# Nanobody replacements at a loop and helix surface of a RidA family protein

The surface that this nanobody covered on its target, a RidA family protein, comprised a proline-rich loop, a helical stretch with an exposed glutamate, and hydrophobic side chains from neighbouring strands. All structures and outcomes here were computed predictions, with nothing measured in the lab.

Target sequence: MVSTSHNPADTQPPAPGFAHATSATGSRIIHISGQVGTDASGRVVAGGLAAQTTQALLNLGRALEAAGGKAADLVSVRFYVVDWDPSKFEALGAAGAAARVHYEFPETAVTLVGVAALFTPEHLIEIEGVAVAD

Starting nanobody: DVQLQASGGGSVQAGGSLRLSCVASQNVSRFIILGWYRQVPGSQRERVALIILEKITYAGSVEGRFTISRDNAKNSIYLQMNNLKPEDSAVYYCRAVALGDYWGQGTQVTVSS

Co-folded model of the target and the binder:
């Protein structure tokens, strides 16, 4: 399966790491429930937003693999971040780099929004995704 | 696949000035955070100056002496360092952040008293 990024020529170029749209051809759509910064033992990882984002991205990759997909099949991602402000991109950038050791996620369509709270107060971020595979 | 190339470091006496440059392989206007960090051996990298969207912030130790700027046409960010002090000696790294996080290779600044 090949995911394609689409950016209109007459709009602001997207920030690196996302595209204005992505498209893919495949026989299956994989919906990945929101992943949080919880390790295999059920504990929220220490280290704040950067550590929780790294773990959530690793959990996203693991869930994708469990559904028979690969990191390259990811076509869209939504980030839900408690008390968002743009300075928090420092933590998200570091987390993305750390997660790339294990999963090379492609450029995707992206939504990032701030939220007041997540399901459990200790969680700082939740990440959901959609993939297309055969 | 953003490459950042830092330059402009060197040796200078206290009270002197240097201008650091960082050239990106992509348009710097595409990034959310553009900045300079520095590191002394054995220490963590520290923030020096950041442009976050359009807002500029400085570390307290350099405020009033250092100025960060960008030139979108040249895909570059700059750090003008005036009234340099020996404690400013460090390797200076430029950084560009969005969903990707990219670092320059570093440029050494050495300030002698």
């Amino acid at each position: 399966m090949v995911s394609t990024s689409h950016n209109p020529a007459d709009t602001q170029p997207p920030a690196p790491g996302f595209a204005h749209a992505t498209s893919a051809t495949g026989s299956r759509i994989i919906h990945i429930s929101g992943q949080v910064g919880t390790d295999a033992s059920g504990r929220v990882v220490a280290g704040g937003l950067a550590a929780q984002t790294t773990q959530a991205l690793l959990n996203l990759g693991r869930a994708l693999e469990a559904a028979g997909g690969k990191a390259a099949d990811l076509v869209s991602v939504r980030f839900y971040v408690v008390d968002w402000d743009p300075s928090k991109f420092e933590a998200l950038g570091a987390a993305g780099a750390a997660a790339r050791v294990h999963y090379e996620f492609p450029e995707t369509a992206v939504t990032l929004v701030g939220v007041a709270a997540l399901f459990t107060p200790e969680h700082l971020i939740e990440i959901e995704g959609v993939a297309v595979a055969d | 696949d953003v490459q950042l190339q830092a330059s402009g470091g060197g040796s200078v006496q206290a009270g002197g000035s240097l201008r650091l440059s960082c050239v990106a392989s992509q348009n710097v206007s595409r990034f959310i955070i553009l900045g300079w960090y520095r590191q002394v051996p054995g220490s963590q990298r520290e923030r020096v100056a950041l442009i976050i969207l359009e807002k500029i912030t400085y570390a307290g130790s350099v405020e009033g002496r250092f100025t960060i700027s960008r030139d979108n046409a040249k895909n570059s960010i700059y750090l003008q360092m005036n009234n340099l002090k020996p404690e400013d000696s460090a390797v200076y790294y430029c950084r560009a952040v969005a969903l990707g996080d990219y670092w320059g290779q570093g440029t050494q600044v050495t300030v002698s008293s």

Residues are numbered sequentially along each chain, without an antibody numbering scheme. Each candidate was made from the best design so far and compared with it.

## CDR3 against the strands and helix

The first candidate carried p.Leu99Phe in CDR3. The leucine had rested against target Gly17, Phe18, Phe79, Phe89 and Val110, with a backbone hydrogen bond to Pro16. The result was a predicted gain, and the replacement was kept. Phenylalanine preserved those contacts and reached target Leu112, while binder Ala98 met target Pro16. The larger ring probably filled this hydrophobic pocket more completely.

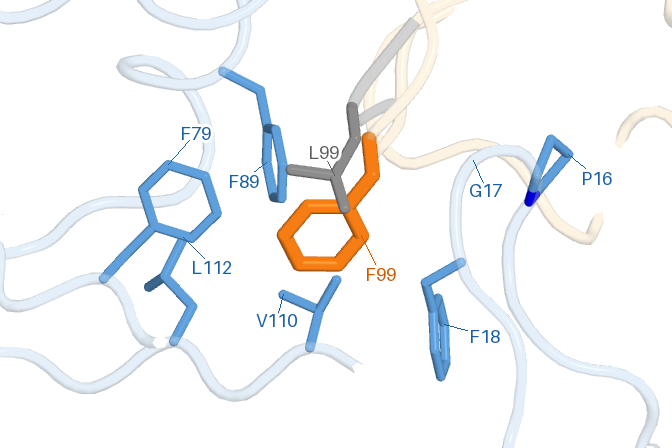
The p.Leu99Phe site, with the old side chain gray, the new one orange, and target residues including Phe79, Phe89 and Leu112 blue. In every panel, a dashed line is a polar contact in that particular model; some don't hold up in repeat predictions, and the text doesn't count them.

Next came p.Asp101Asn, at a CDR3 aspartate that touched target Gly93 and hydrogen-bonded to the Ala94 backbone. This candidate scored far below the best design so far. Asparagine stayed against Gly93 but lost the hydrogen bond, and binder Arg47 and Arg95 each lost a contact with target Glu90. Since the two side chains are similar in size, charge or hydrogen bonding was the likely cause.

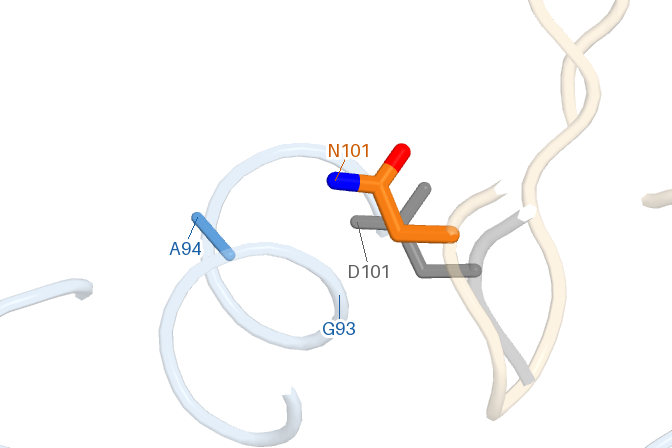
Replacement p.Asp101Asn beside target Gly93 and Ala94.

## The CDRs around target Pro86 and Phe89

In CDR1, p.Ile32Leu changed a residue lying against target Phe89. The predicted effect was negative. Leucine still touched Phe89, but the backbone hydrogen bond between binder Gly100 and target Pro16 disappeared, suggesting that the altered branching disturbed nearby CDR3.

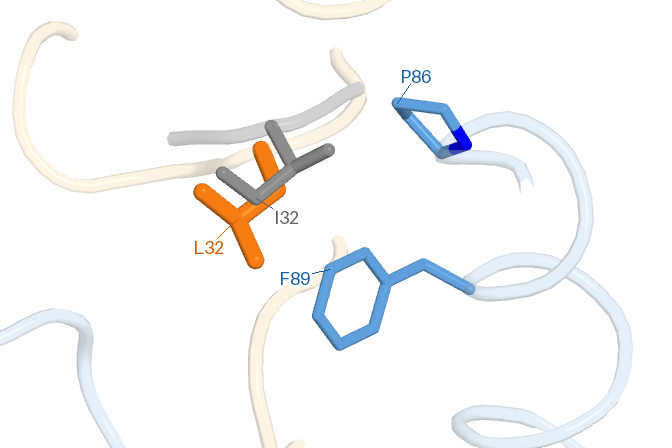
Replacement p.Ile32Leu near target Pro86 and Phe89.

The combination p.Leu50Met/p.Leu53Asp/p.Phe99Tyr altered the pocket phenylalanine and two CDR2 leucines, of which Leu50 grazed target Glu90 and Leu53 leaned on target Pro86. A large predicted loss followed. Both CDR2 positions kept their contacts, while Tyr99 gained target Ala15 and lost Phe79. A hydroxyl in the pocket or a charge against proline could each have been costly, but their effects were not separated.

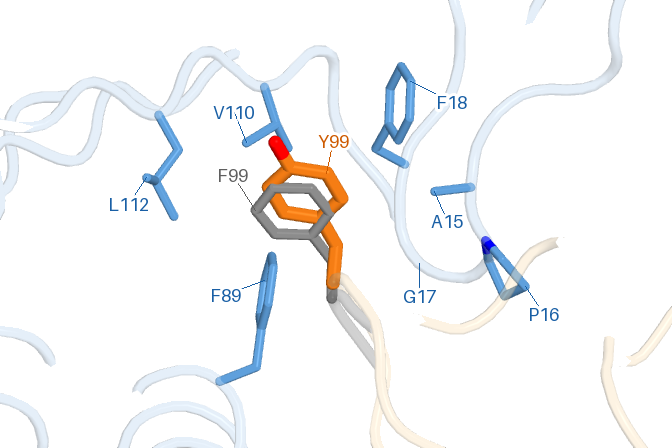
Replacement p.Phe99Tyr among target Ala15, Phe18, Phe89, Val110 and Leu112.

With p.Glu54Asp/p.Val97Ile/p.Phe99Leu, the pocket residue returned to leucine. Binder Glu54 had had no stable partner, and Val97 had touched target Phe89. By the model, this candidate was less likely to bind. Ile97 lay against target Glu90 instead, and Leu99 retained only target Gly17 and Phe79, with the backbone bonds to Pro16 gone. Poorer pocket filling was a plausible cause, consistent with the first candidate.

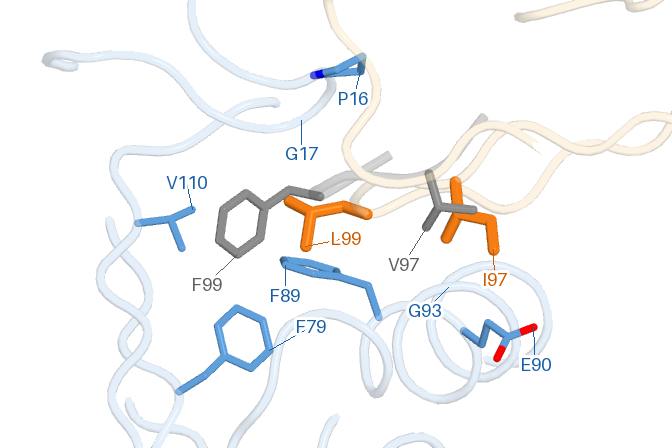
Replacements p.Phe99Leu/p.Val97Ile with target Pro16, Phe79, Phe89 and Glu90.

Another candidate, p.Ile32Phe/p.Leu53Gly/p.Thr57Asp, changed the isoleucine on target Phe89, the leucine on target Pro86 and a threonine with no lasting contact. It scored below the best design so far. Phe32 added target Ala15, but Gly53 left Pro86, and binder Arg47 lost its salt bridge to target Glu90. Those losses may have outweighed the ring's extra reach.

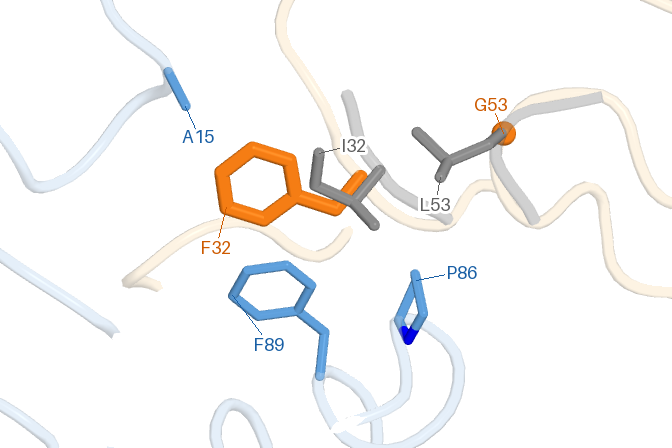
Replacements p.Ile32Phe/p.Leu53Gly with target Ala15, Pro86 and Phe89.

The same ring appeared in p.Ile32Phe/p.Ile33Leu/p.Ala98Gly. Beforehand, Ile32 had touched target Phe89, Ile33 had spanned target Ser87, Phe89 and Glu90, and Ala98 had met target Pro16. The outcome was a predicted loss. Phe32 again reached Ala15, but Leu33 held only Glu90, Gly98 merely brushed the loop, and binder Phe99 lost target Phe89 and Leu112. Together, the replacements appeared to loosen the hydrophobic centre of the interface.

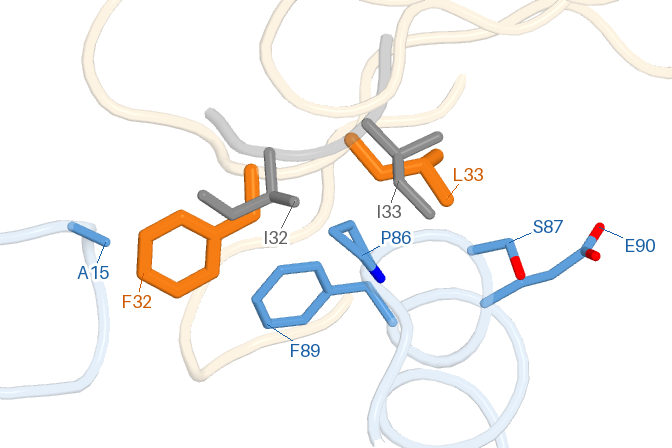
Replacements p.Ile33Leu/p.Ile32Phe beside target Ala15, Ser87, Phe89 and Glu90.

## Between the helix and the proline-rich loop

The replacement p.Asp101Arg reversed the charge of the binder residue beside target Gly93 and Ala94. The predicted effect was strongly negative. The nanobody could not be placed reliably, so no new contacts could be read. Taken with the asparagine result, this suggested a preference for a small acidic residue, perhaps because the target's own Arg100 lay farther along the helix.

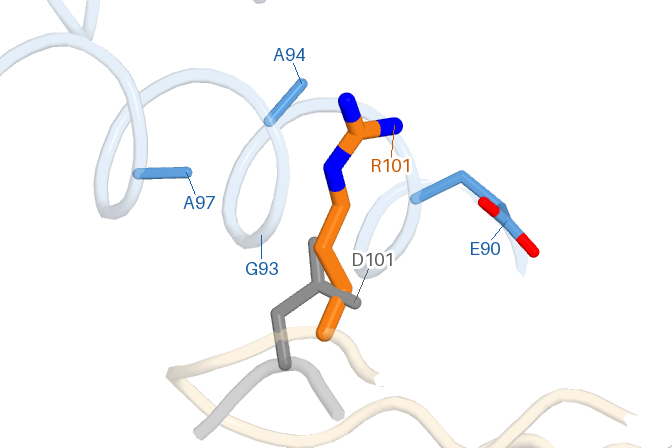
Replacement p.Asp101Arg with target Glu90, Gly93, Ala94 and Ala97.

In p.Ile32Tyr/p.Val97Ile/p.Gly100Leu, the first two positions had touched target Phe89, and the glycine had shared a backbone hydrogen bond with target Pro16. The model rated this candidate more likely to bind, and all three replacements were carried forward. Tyr32 contacted target Ala15 and Phe89, Ile97 target Phe89 and Glu90, and Leu100 target Pro16 and Gly17, though without the hydrogen bond. The larger side chains probably buried more surface, but none could be credited alone.

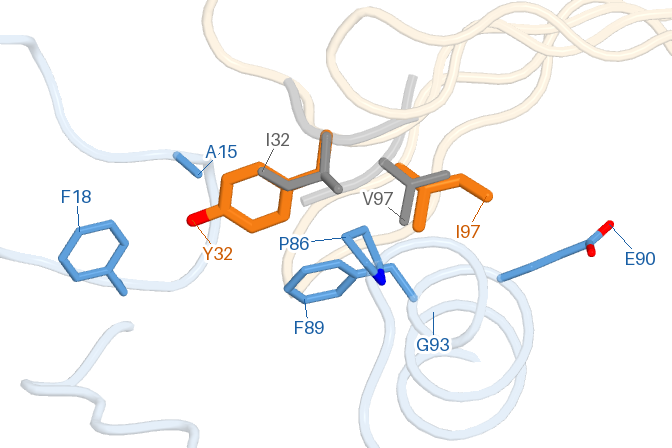
Replacements p.Ile32Tyr/p.Val97Ile among target Ala15, Phe18, Phe89 and Glu90.

On its own, p.Glu54Asp shortened a CDR2 side chain that had no regular contact with the target. The prediction was essentially unchanged, and glutamate stayed. Aspartate found no partner either, which probably explained the indifference.

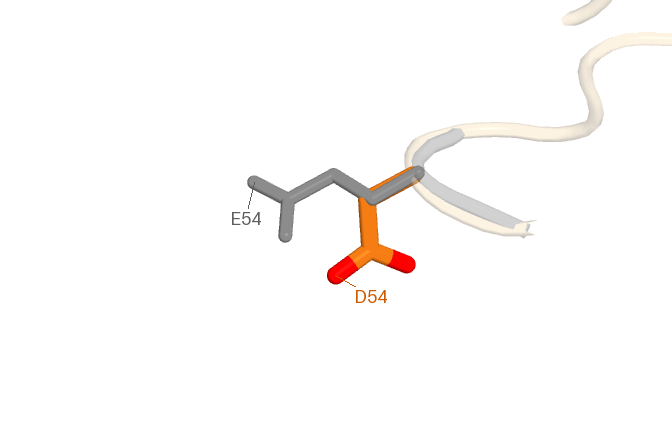
Replacement p.Glu54Asp, with no target residue near enough to draw.

The set p.Arg30Glu/p.Tyr32Leu/p.Tyr102His faced the proline-rich loop. Arg30 had hydrogen-bonded to the target Pro14 backbone and touched Pro16, Tyr32 had bridged target Ala15 and Phe89, and Tyr102 had skimmed target Pro16. This candidate was far less likely to bind, by the model. No dependable binding arrangement emerged. Glutamate's side chain cannot donate a hydrogen bond to a backbone carbonyl as arginine's can, which may have contributed, as may the loss of the ring at position 32.

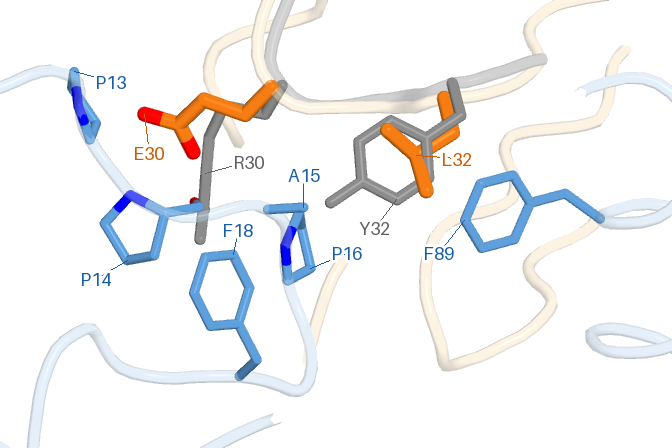
Replacements p.Arg30Glu/p.Tyr32Leu near target Pro14, Ala15, Pro16 and Phe89.

## Along the helix from target Pro86 to Gly93

In CDR2, p.Ile52Thr replaced a side chain covering target Pro86 and Ser87. It brought a predicted loss. Threonine made no persistent contact, probably because it was too short and polar to cover the proline ring.

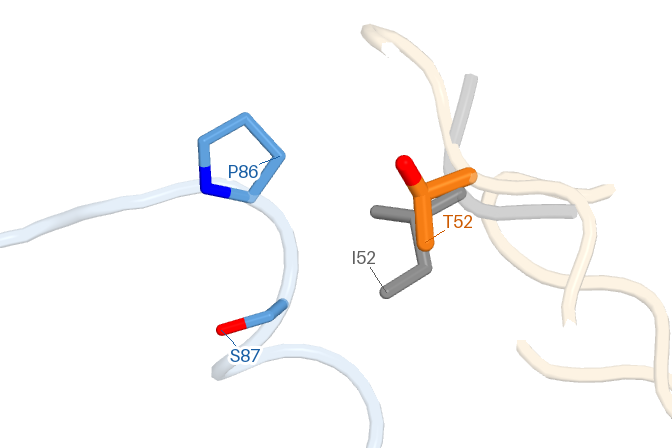
Replacement p.Ile52Thr beside target Pro86 and Ser87.

Then came p.Ser29Thr/p.Tyr32Ser/p.Arg95Lys. Ser29 had lacked a stable partner, Tyr32 had touched target Ala15 and Phe89, and Arg95 had held target Glu90 through a salt bridge and a hydrogen bond to its backbone. The candidate scored far below the best design so far. Thr29 grazed target Gln12, Ser32 kept only Phe89, and Lys95 no longer engaged the target. CDR3 gained some helix contacts, but binder Phe99 lost its backbone bond to target Pro16. Removing the tyrosine ring may have hurt, although no replacement was isolated.

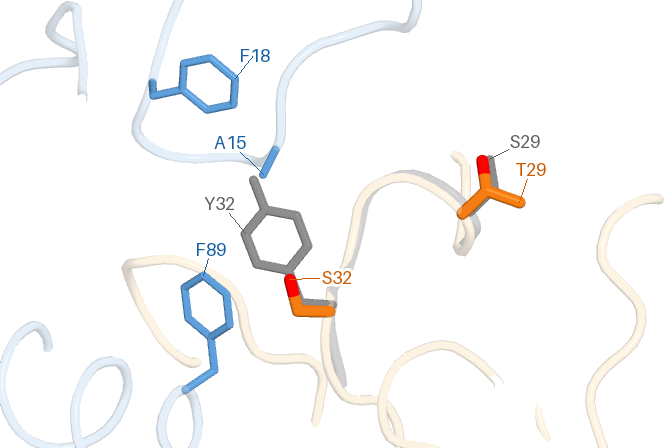
Replacements p.Tyr32Ser/p.Ser29Thr with target Ala15, Phe18 and Phe89.

The single replacement p.Arg95Pro changed that same partner of target Glu90, at the base of CDR3. Its predicted effect was positive, and it was kept. Proline made no lasting target contact, and binder Ile97 lost target Phe89. However, binder Ala98 gained a backbone hydrogen bond with target Gly93, Leu100 reached target Gly96, and Arg30 met target Ala15. Proline restricts the backbone, so it may have set CDR3 in a shape better suited to the helix.

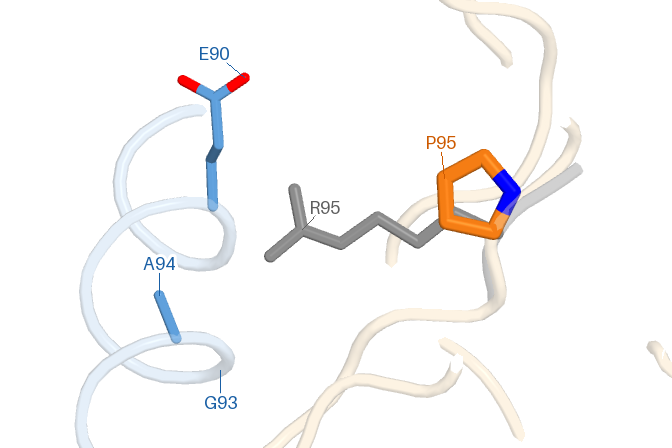
Replacement p.Arg95Pro near target Glu90, Gly93 and Ala94.

In p.Phe31Arg/p.Ile52Glu/p.Leu53Gln, the old phenylalanine had rested on target Pro16, the isoleucine on target Pro86 and Ser87, and the leucine on Pro86. The predicted loss was large. The model could not settle on a placement, leaving no contacts to explain the result. Charged and polar groups were presumably poor covers for the nonpolar proline rings.

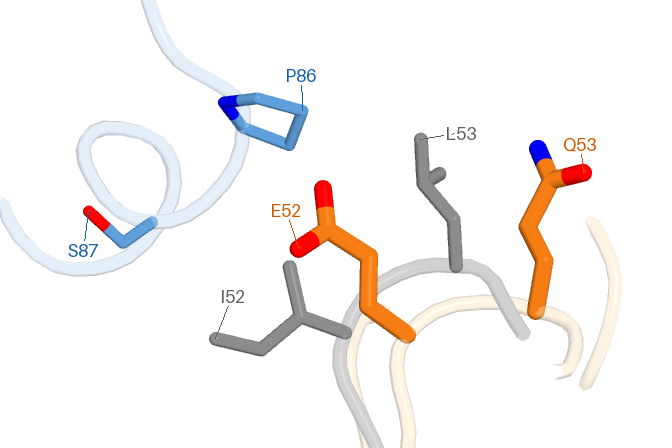
Replacements p.Ile52Glu/p.Leu53Gln, overlaid on the earlier design's pose, beside target Pro86 and Ser87.

## The whole interface

The best design overall carried p.Ile32Tyr/p.Arg95Pro/p.Val97Ile/p.Leu99Phe/p.Gly100Leu. It scored far above the starting nanobody, and its interface was predicted with confidence.

Final sequence: DVQLQASGGGSVQAGGSLRLSCVASQNVSRFYILGWYRQVPGSQRERVALIILEKITYAGSVEGRFTISRDNAKNSIYLQMNNLKPEDSAVYYCPAIAFLDYWGQGTQVTVSS

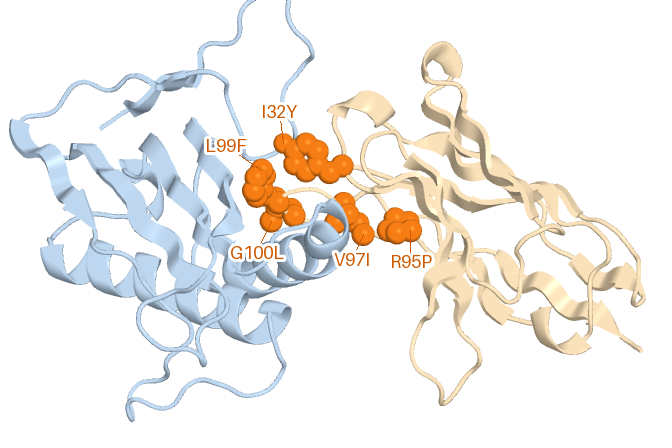
The final complex, with the target pale blue, the binder pale orange, and side chains that differ from the start as orange spheres.

The predictions favored a largely hydrophobic interface, with phenylalanine at binder position 99 against target Phe79, Phe89, Val110 and Leu112. Around it, binder Tyr32, Ile97 and Leu100 were favored as a group. Nonpolar side chains at binder positions 31, 33, 52 and 53 covered target Pro16 and the start of the helix, with Ile52 supported by a single replacement.

Among polar residues, the predictions favored aspartate at binder position 101. The best design also retained Arg30 against the target loop's backbone, and framework Tyr37 and Arg47 against target Glu90. At binder position 95, proline was preferred to an arginine that made another salt bridge. The changes to avoid, by the model, were neutralizing or reversing the charge at binder position 101, putting leucine at 32 and shrinking Ile52 to a polar residue. On the weaker evidence of combined replacements, the predictions also disfavored a hydroxyl in the pocket and new charges against the target's prolines.